Student: The target is a DUF815 domain-containing protein from Gammaproteobacteria.

Target sequence: IALSDRFGLWISFYPFTQDHFLAVVRHWVGVLAGQVGLQWEWSHDLEILAIRWALGRGNRNGRCAYQFARSWVGQQLLGAGQ

Starting minibinder sequence: EESFSEEEFKELHRRFVREILEEVRLVLNGGGLSVKEILSQSKLHTRNESLKSEVEYIYKLALEETERIIEREQ

This is the structural model for those sequences.
């Protein structure tokens, strides 16, 4: 992030609860899937993938949720084209 | 005594508002948290102790401005 480069500065957001994180993930998956016409359902498997994604990054914030949603929808599109 | 030039002050303020606003917008649509709650989860970090007070002042102003922007959008 540009703020950290010159002055040793950064802004963080404390992690959401798991329920709030998953709500943000669900929202963004819905928005992104809708934009590309992807049929999808919220599922326990999707929740597990989102939780694992967040664990790998060490923070459950809005950016993390959005990045997961983009990655997951993109992967579904590749699978759908098969 | 170290301080930011007017130009640096404005640039940091603009960057702080941009970054905070991005996160708030990403989270609000998921529901469950108000703008004030999301902003209260924000924390500034710095390695530079000599500028800490001035950076914290700029950051506080950025939180206030972000809240005003979001409230106008709602």
């Amino acid at each position: 992030i540009a703020l950290s480069d010159r002055f040793g500065l950064w802004i963080s957001f404390y992690p959401f609860t798991q329920d709030h994180f998953l709500a943000v993930v669900r929202h963004w998956v819905g928005v992104l899937a809708g934009q590309v016409g992807l049929q999808w359902e919220w599922s326990h498997d999707l929740e597990i993938l989102a939780i694992r994604w967040a664990l790998g990054r060490g923070n459950r914030n809005g950016r993390c949720a959005y990045q997961f949603a983009r990655s997951w929808v993109g992967q579904q599109l590749l699978g759908a084209g098969q | 005594e170290e301080s930011f030039s007017e130009e640096e002050f404005k640039e940091l303020h603009r960057r702080f508002v941009r970054e905070i606003l991005e996160e708030v917008r990403l989270v609000l649509n998921g529901g469950g948290l108000s703008v004030k709650e999301i902003l209260s989860q924000s924390k500034l970090h710095t390695r530079n102790e000599s500028l800490k007070s001035e950076v914290e002042y700029i950051y506080k102003l950025a939180l206030e401005e972000t809240e005003r922007i979001i409230e106008r959008e709602q």

Every structure and binding outcome here is predicted, and none is measured. What does V27L/T46D do to the binder?

Tutor: Predicted binding is greatly reduced. In the parent sequence, binder Val27 rests against target Phe16, and binder Thr46 grazes target Phe7, Gly8 and Leu9. The mutant cannot be placed reliably on the target. Leucine may crowd its site, or aspartate may sit badly beside hydrophobic groups. Neither is kept.

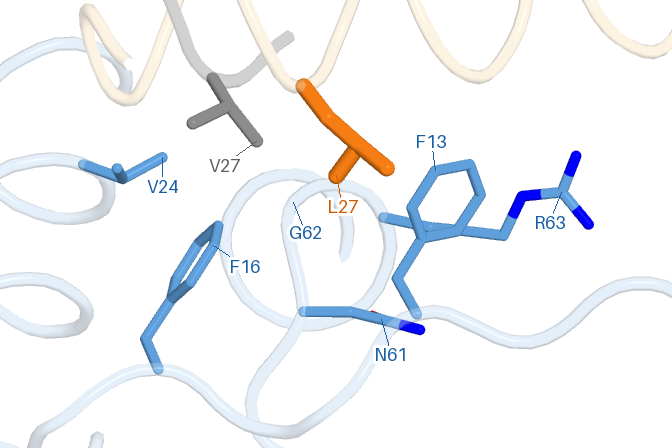
V27L overlaid on the parent pose near target Phe13, Phe16 and Val24, with the old side chain gray, the new one orange and target residues blue. Dashes in these pictures mark polar contacts in a single prediction; the description keeps to bonds found in a majority of the models.

Student: What about F16L/Q41I/T46N?

Tutor: It is a much poorer predicted binder, with no dependable pose. Binder Phe16 normally contacts target Ile11, while binder Gln41 makes a backbone hydrogen bond with target Tyr14. Both mutants so far put a more polar residue at binder position 46, which is suggestive, but neither isolates it.

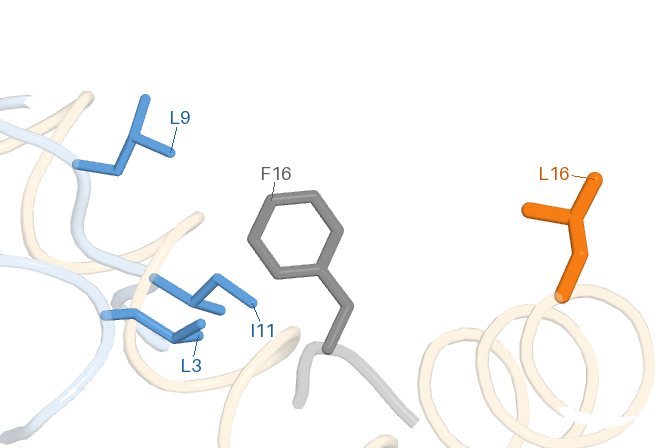
F16L overlaid on the parent pose near target Leu3, Leu9 and Ile11.

Student: How does E8R/E19D fare?

Tutor: Predicted binding is essentially unchanged, so the parent sequence stays. Binder position 8 loses its salt bridge to target Arg6. The shorter Asp19 gives up target Ile1 and only brushes Ile11. Those contacts seem dispensable.

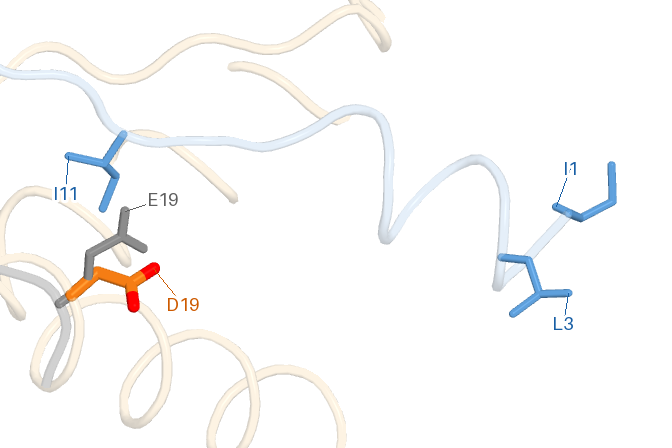
E19D beside target Ile1, Leu3 and Ile11.

Student: And I20M/L26D/H45K?

Tutor: That is computed to be strongly unfavorable, and no clear complex emerges. In the parent sequence, binder Ile20 meets target Ile11 and Phe13, and binder His45 hydrogen-bonds with target Trp10 and Ser12. Binder Leu26 nestles among target Trp28, Gly62, Arg63 and Tyr66. Burying aspartate there is plausibly costly, though the other substitutions may contribute.

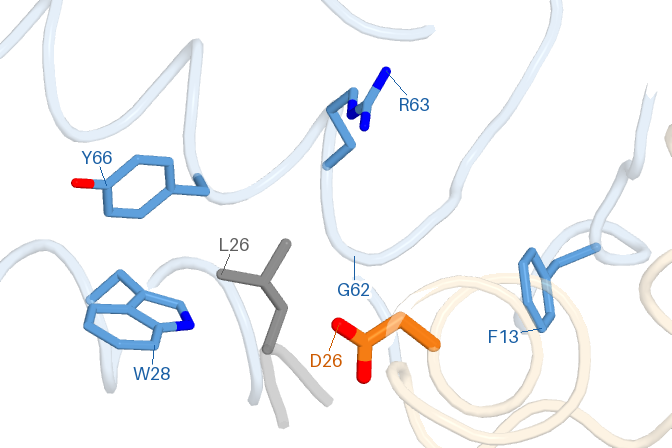
L26D overlaid on the parent pose near target Trp28, Arg63 and Tyr66.

Student: What happens with R15A/L26Q/V55I?

Tutor: Predicted binding falls sharply, again without a reliable pose. Binder Arg15 and Val55 ordinarily touch target Leu3 and Leu9, respectively. This is another polar replacement for binder Leu26, hinting that its aromatic surroundings want a hydrophobic partner.

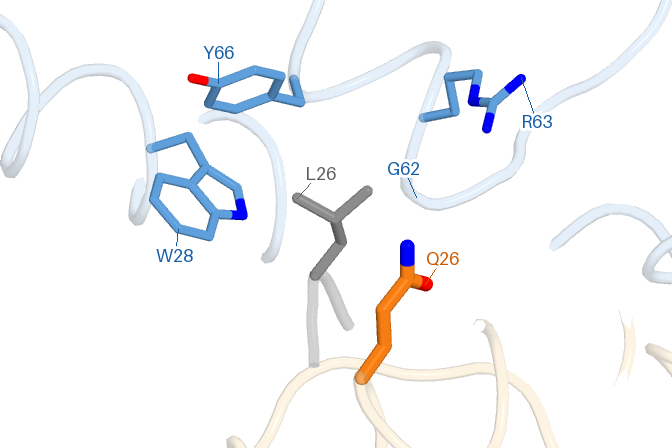
L26Q overlaid on the parent pose near target Trp28, Gly62, Arg63 and Tyr66.

Student: What does F4Y/V55I give?

Tutor: It is computed to be neutral and is not kept. Binder Tyr4 and Ile55 preserve the contacts with target Phe7 and Leu9. Since V55I is tolerated here, R15A or L26Q more likely explains the previous loss.

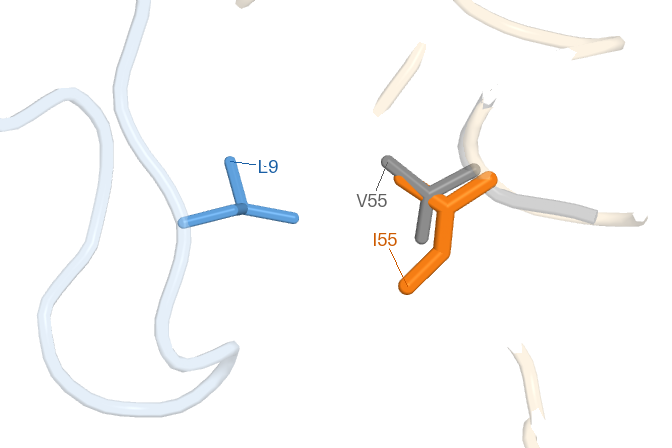
V55I beside target Leu9.

Student: How about E19W/L33F?

Tutor: It is a poorer predicted binder. Binder Trp19 trades target Ile1 for Trp10 while keeping Ile11, and binder Phe33 reaches target Val24 as well as His20. These contacts do not explain the decline, but they show that added packing need not help.

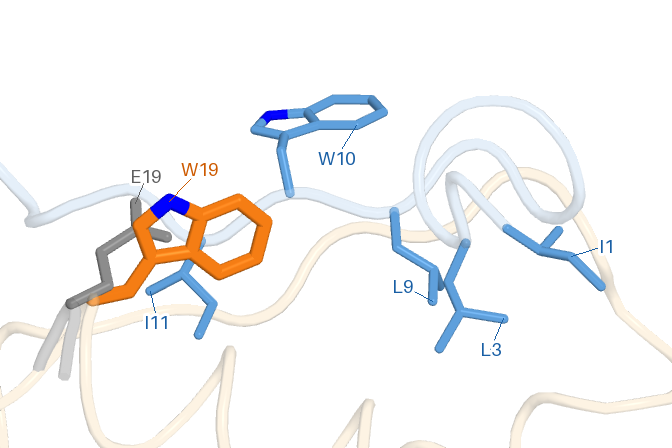
E19W beside target Ile1, Trp10 and Ile11.

Student: And R15E/G30A?

Tutor: Predicted binding is greatly improved, and this becomes the parent sequence. Where binder Arg15 simply leaned on target Leu3, Glu15 hydrogen-bonds to the backbone of Leu3 and Ser4 and to the Ser4 side chain. These residues begin a target helix, where free backbone NH groups generally suit a carboxylate. Binder Ala30 also settles against target Val24 and His27, which glycine hardly reached, and alanine may steady the binder's first helix. Either substitution could drive the gain, which comes despite binder Glu22 losing its salt bridge to target Arg63.

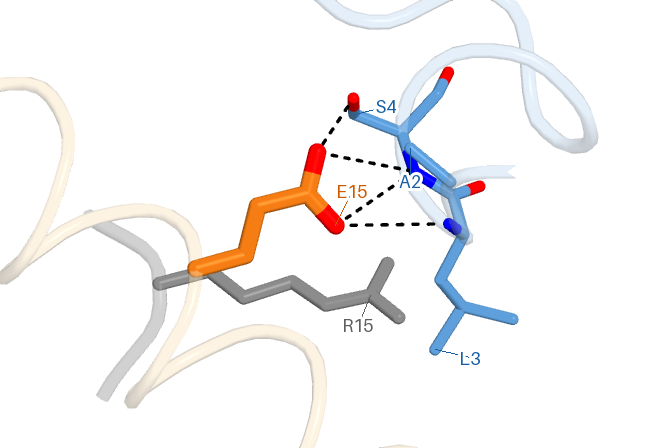
R15E beside target Ala2, Leu3 and Ser4.

Student: From there, what does E19R/Q41R/H45F do?

Tutor: It is computed to be highly unfavorable, leaving the binder's placement uncertain. Binder Glu19 only skims target Ile11 in the parent sequence, but binder Gln41 and His45 pair with the target backbone at Tyr14 and Trp10. Phenylalanine cannot reproduce the histidine's hydrogen bond to target Ser12, which is one possible cause.

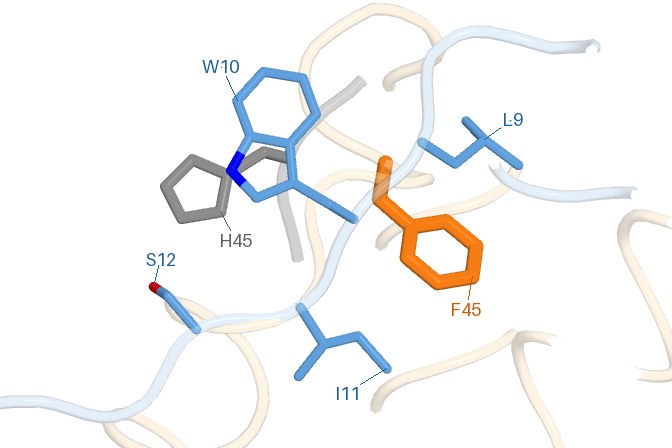
H45F overlaid on the parent pose near target Trp10 and Ser12.

Student: What about E19R/E49P?

Tutor: This is a better predicted binder, and both substitutions are carried forward. Binder Arg19 now lies against target Phe13 and Arg63, and binder Glu22 regains its salt bridge to Arg63, perhaps offsetting repulsion between the arginines. Binder Pro49 has no lasting target contact, like the glutamate before it, so any effect is probably on the binder's third helix. The previous loss now points toward Q41R or H45F.

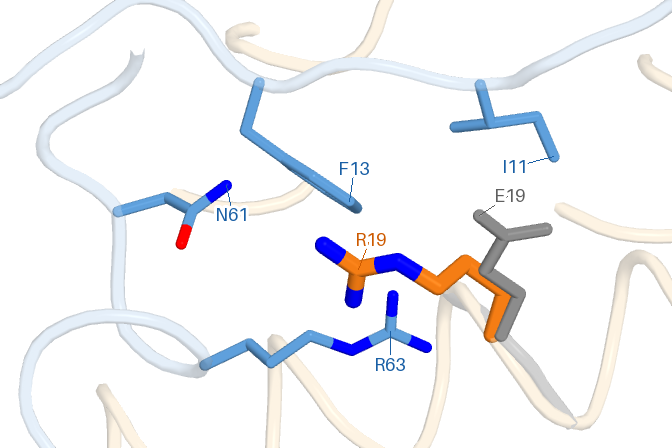
E19R beside target Ile11, Phe13 and Arg63.

Student: How does N29P/L51K compare?

Tutor: Predicted binding stays about level, and the parent sequence is retained. Binder Pro29 touches target His27 but lacks asparagine's hydrogen bonds to it, and binder Lys51 largely loses leucine's contact with target Phe7. Neither interaction appears essential.

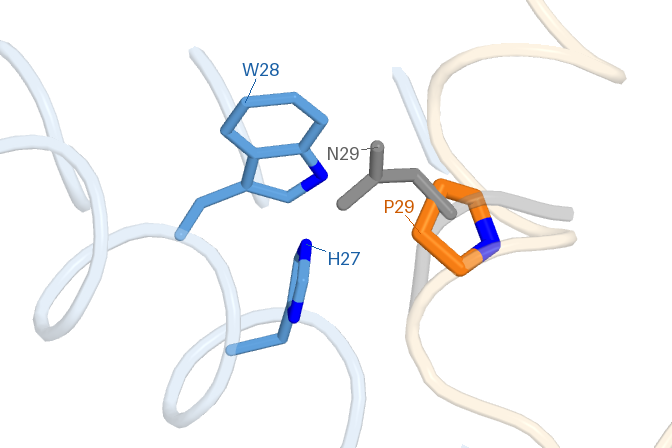
N29P beside target His27 and Trp28.

Student: And E22Q/V27Y?

Tutor: Predicted binding drops steeply, with no trustworthy pose. Glutamine removes the binder charge that pairs with target Arg63, while tyrosine adds bulk where binder Val27 meets target Phe16. Both enlargements of Val27 accompany large losses, so space may be tight, though neither comes alone.

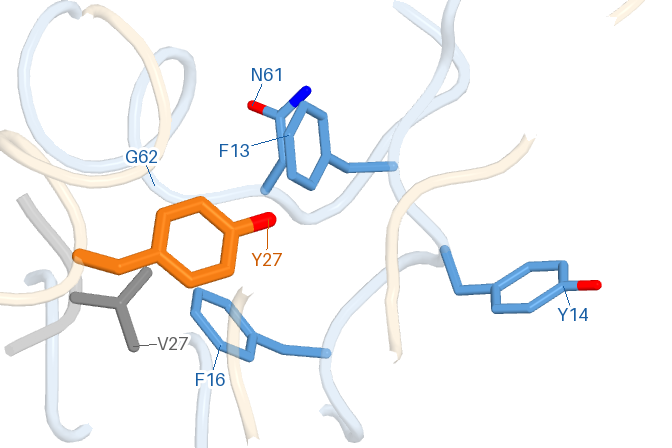
V27Y near target Phe13, Tyr14 and Phe16.

Student: What comes of G32V/Y57E/Y59F?

Tutor: It is a far poorer predicted binder and has no settled position on the target. Binder Tyr59 contacts target Ile11 in the parent sequence, but binder Gly32 and Tyr57 make no steady contact. The cause may lie in the binder's fold, since loop glycines often adopt shapes that valine resists.

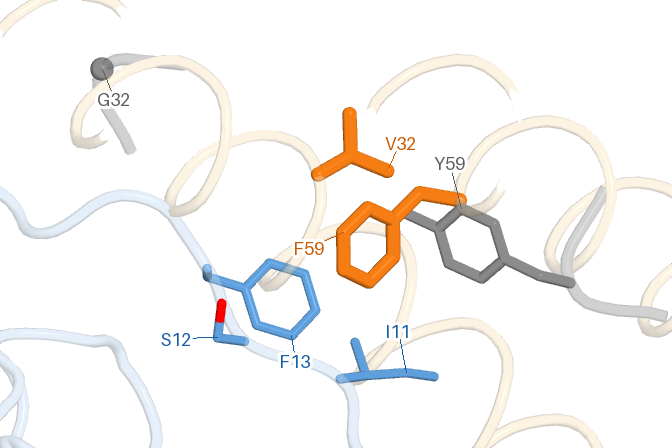
Y59F and G32V overlaid on the parent pose, with target Ile11, Ser12 and Phe13.

Student: What about E15L/R19M/L51Y?

Tutor: The combination is computed to be very unfavorable. Binder Leu15 cannot make glutamate's hydrogen bonds to target Leu3 and Ser4, and binder Met19 shifts from target Phe13 and Arg63 to Ile11. Binder Tyr51 still touches target Phe7, so the first two substitutions are the likelier causes.

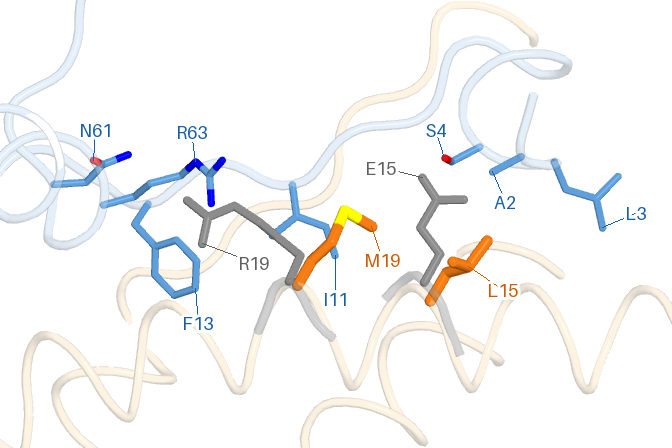
E15L and R19M with target Leu3, Ser4, Ile11, Phe13 and Arg63.

Student: How does L12I/F16T/L44F turn out?

Tutor: Predicted binding is reduced. Binder Ile12 keeps target Leu9 and gains Phe7, but loses Leu3 and Ser4. Binder Thr16 still meets target Ile11, and binder Phe44 packs more fully along target Leu9, Trp10 and Ile11. Binder Glu8 and Glu11 also leave target Leu3, so a looser fit on that helix may outweigh the gains.

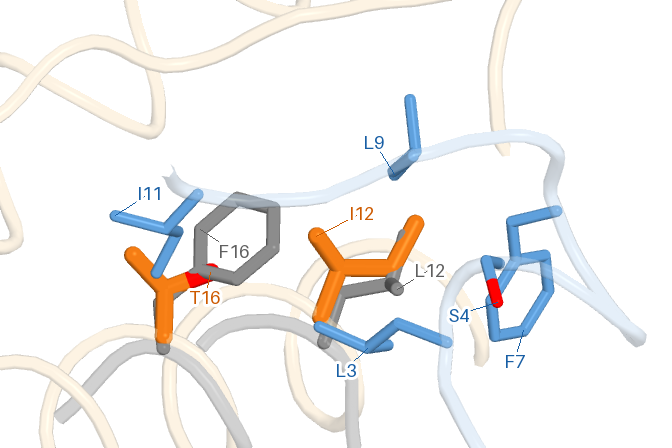
L12I and F16T with target Leu3, Ser4, Phe7, Leu9 and Ile11.

Student: And E8L/E22M?

Tutor: That mutant is a much poorer predicted binder. Binder Leu8 keeps target Phe7 but loses Leu3. Binder Met22 cannot form the salt bridge to target Arg63, and binder Arg19 withdraws from target Phe13 and Arg63. Together with the E22Q mutant, this suggests that Glu22 matters once Arg19 is present.

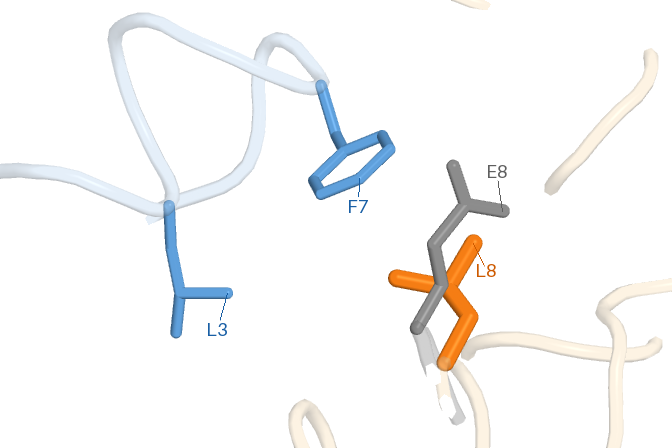
E8L beside target Leu3 and Phe7.

Student: What does F4A/Y59E do?

Tutor: Predicted binding is roughly unchanged, so neither is adopted. Binder Ala4 still reaches target Phe7, while binder Glu59 loses target Ile11. The backbone bond from binder Gln41 to target Tyr14 also goes, but new contacts, including binder Phe16 with target Ser4 and Leu9, may compensate.

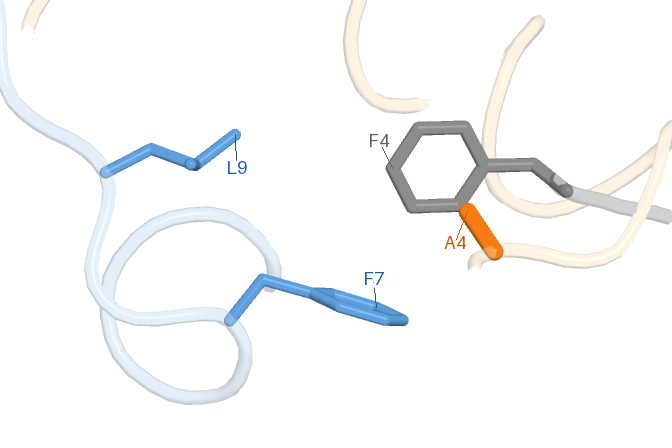
F4A beside target Phe7 and Leu9.

Student: How about I20L/T46V/Y59F?

Tutor: It is computed to be favorable and becomes the parent sequence. Binder Leu20 keeps target Ile11 and Phe13, and binder Phe59 keeps Ile11. Binder Val46 packs against target Leu9, which threonine only grazed, and binder Phe16 joins it there. Valine suits strands and hydrophobic neighbors, consistent with the losses when Asp46 or Asn46 is present, but no substitution is isolated. Y59F's presence here suggests that G32V or Y57E caused that earlier mutant's decline.

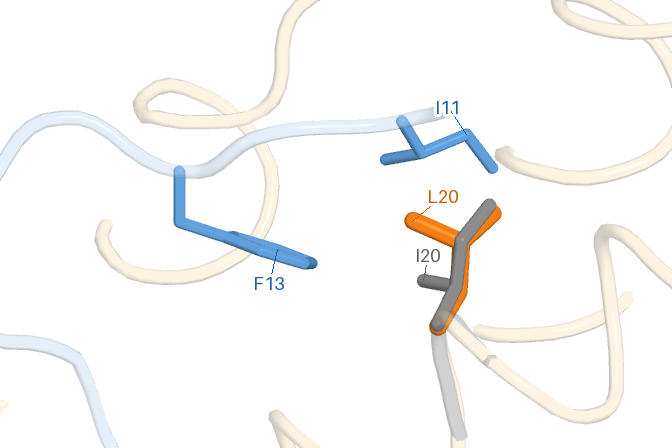
I20L beside target Ile11 and Phe13.

Student: Which design is best overall?

Tutor: That one, a far better predicted binder than the start, with a confidently modelled interface. It carries R15E/E19R/I20L/G30A/T46V/E49P/Y59F.

Final sequence: EESFSEEEFKELHREFVRRLLEEVRLVLNAGGLSVKEILSQSKLHVRNPSLKSEVEYIFKLALEETERIIEREQ

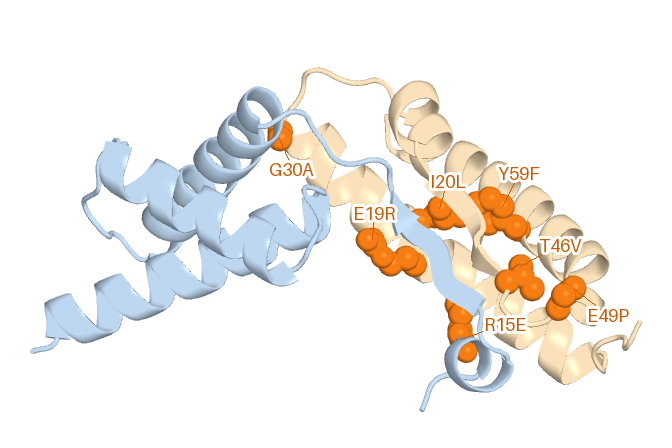
The final complex, with the target pale blue, the binder pale orange and side chains that differ from the start as orange spheres.

Student: So what does this target want from a binder?

Tutor: The predictions favor backbone pairing along the target's strand, with binder Gln41, Lys43, His45 and Arg47 opposite target Tyr14, Ser12, Trp10 and Gly8. Beside it, they favor hydrophobic binder residues at 12, 16, 20 and 46 covering target Leu3, Leu9, Ile11 and Phe13. Farther along the binder's first helix, leucine suits position 26 against target Trp28 and Tyr66, with compact valine at 27 and alanine at 30.

The favored polar contacts are binder Glu15 at the start of the target's Leu3 helix, binder Glu22 with Arg19 at target Arg63, and binder His45 at target Ser12. Binder Glu23 also bonds to the backbone of target Gly62 and Arg63, though it is never varied.

Binder positions 4, 29, 51 and 59 look more forgiving. The predictions argue against polar residues at 26, aspartate or asparagine at 46, extra bulk at 27, and removing the carboxylates at 15 and 22. Because every mutant combines substitutions, each of these preferences remains an inference.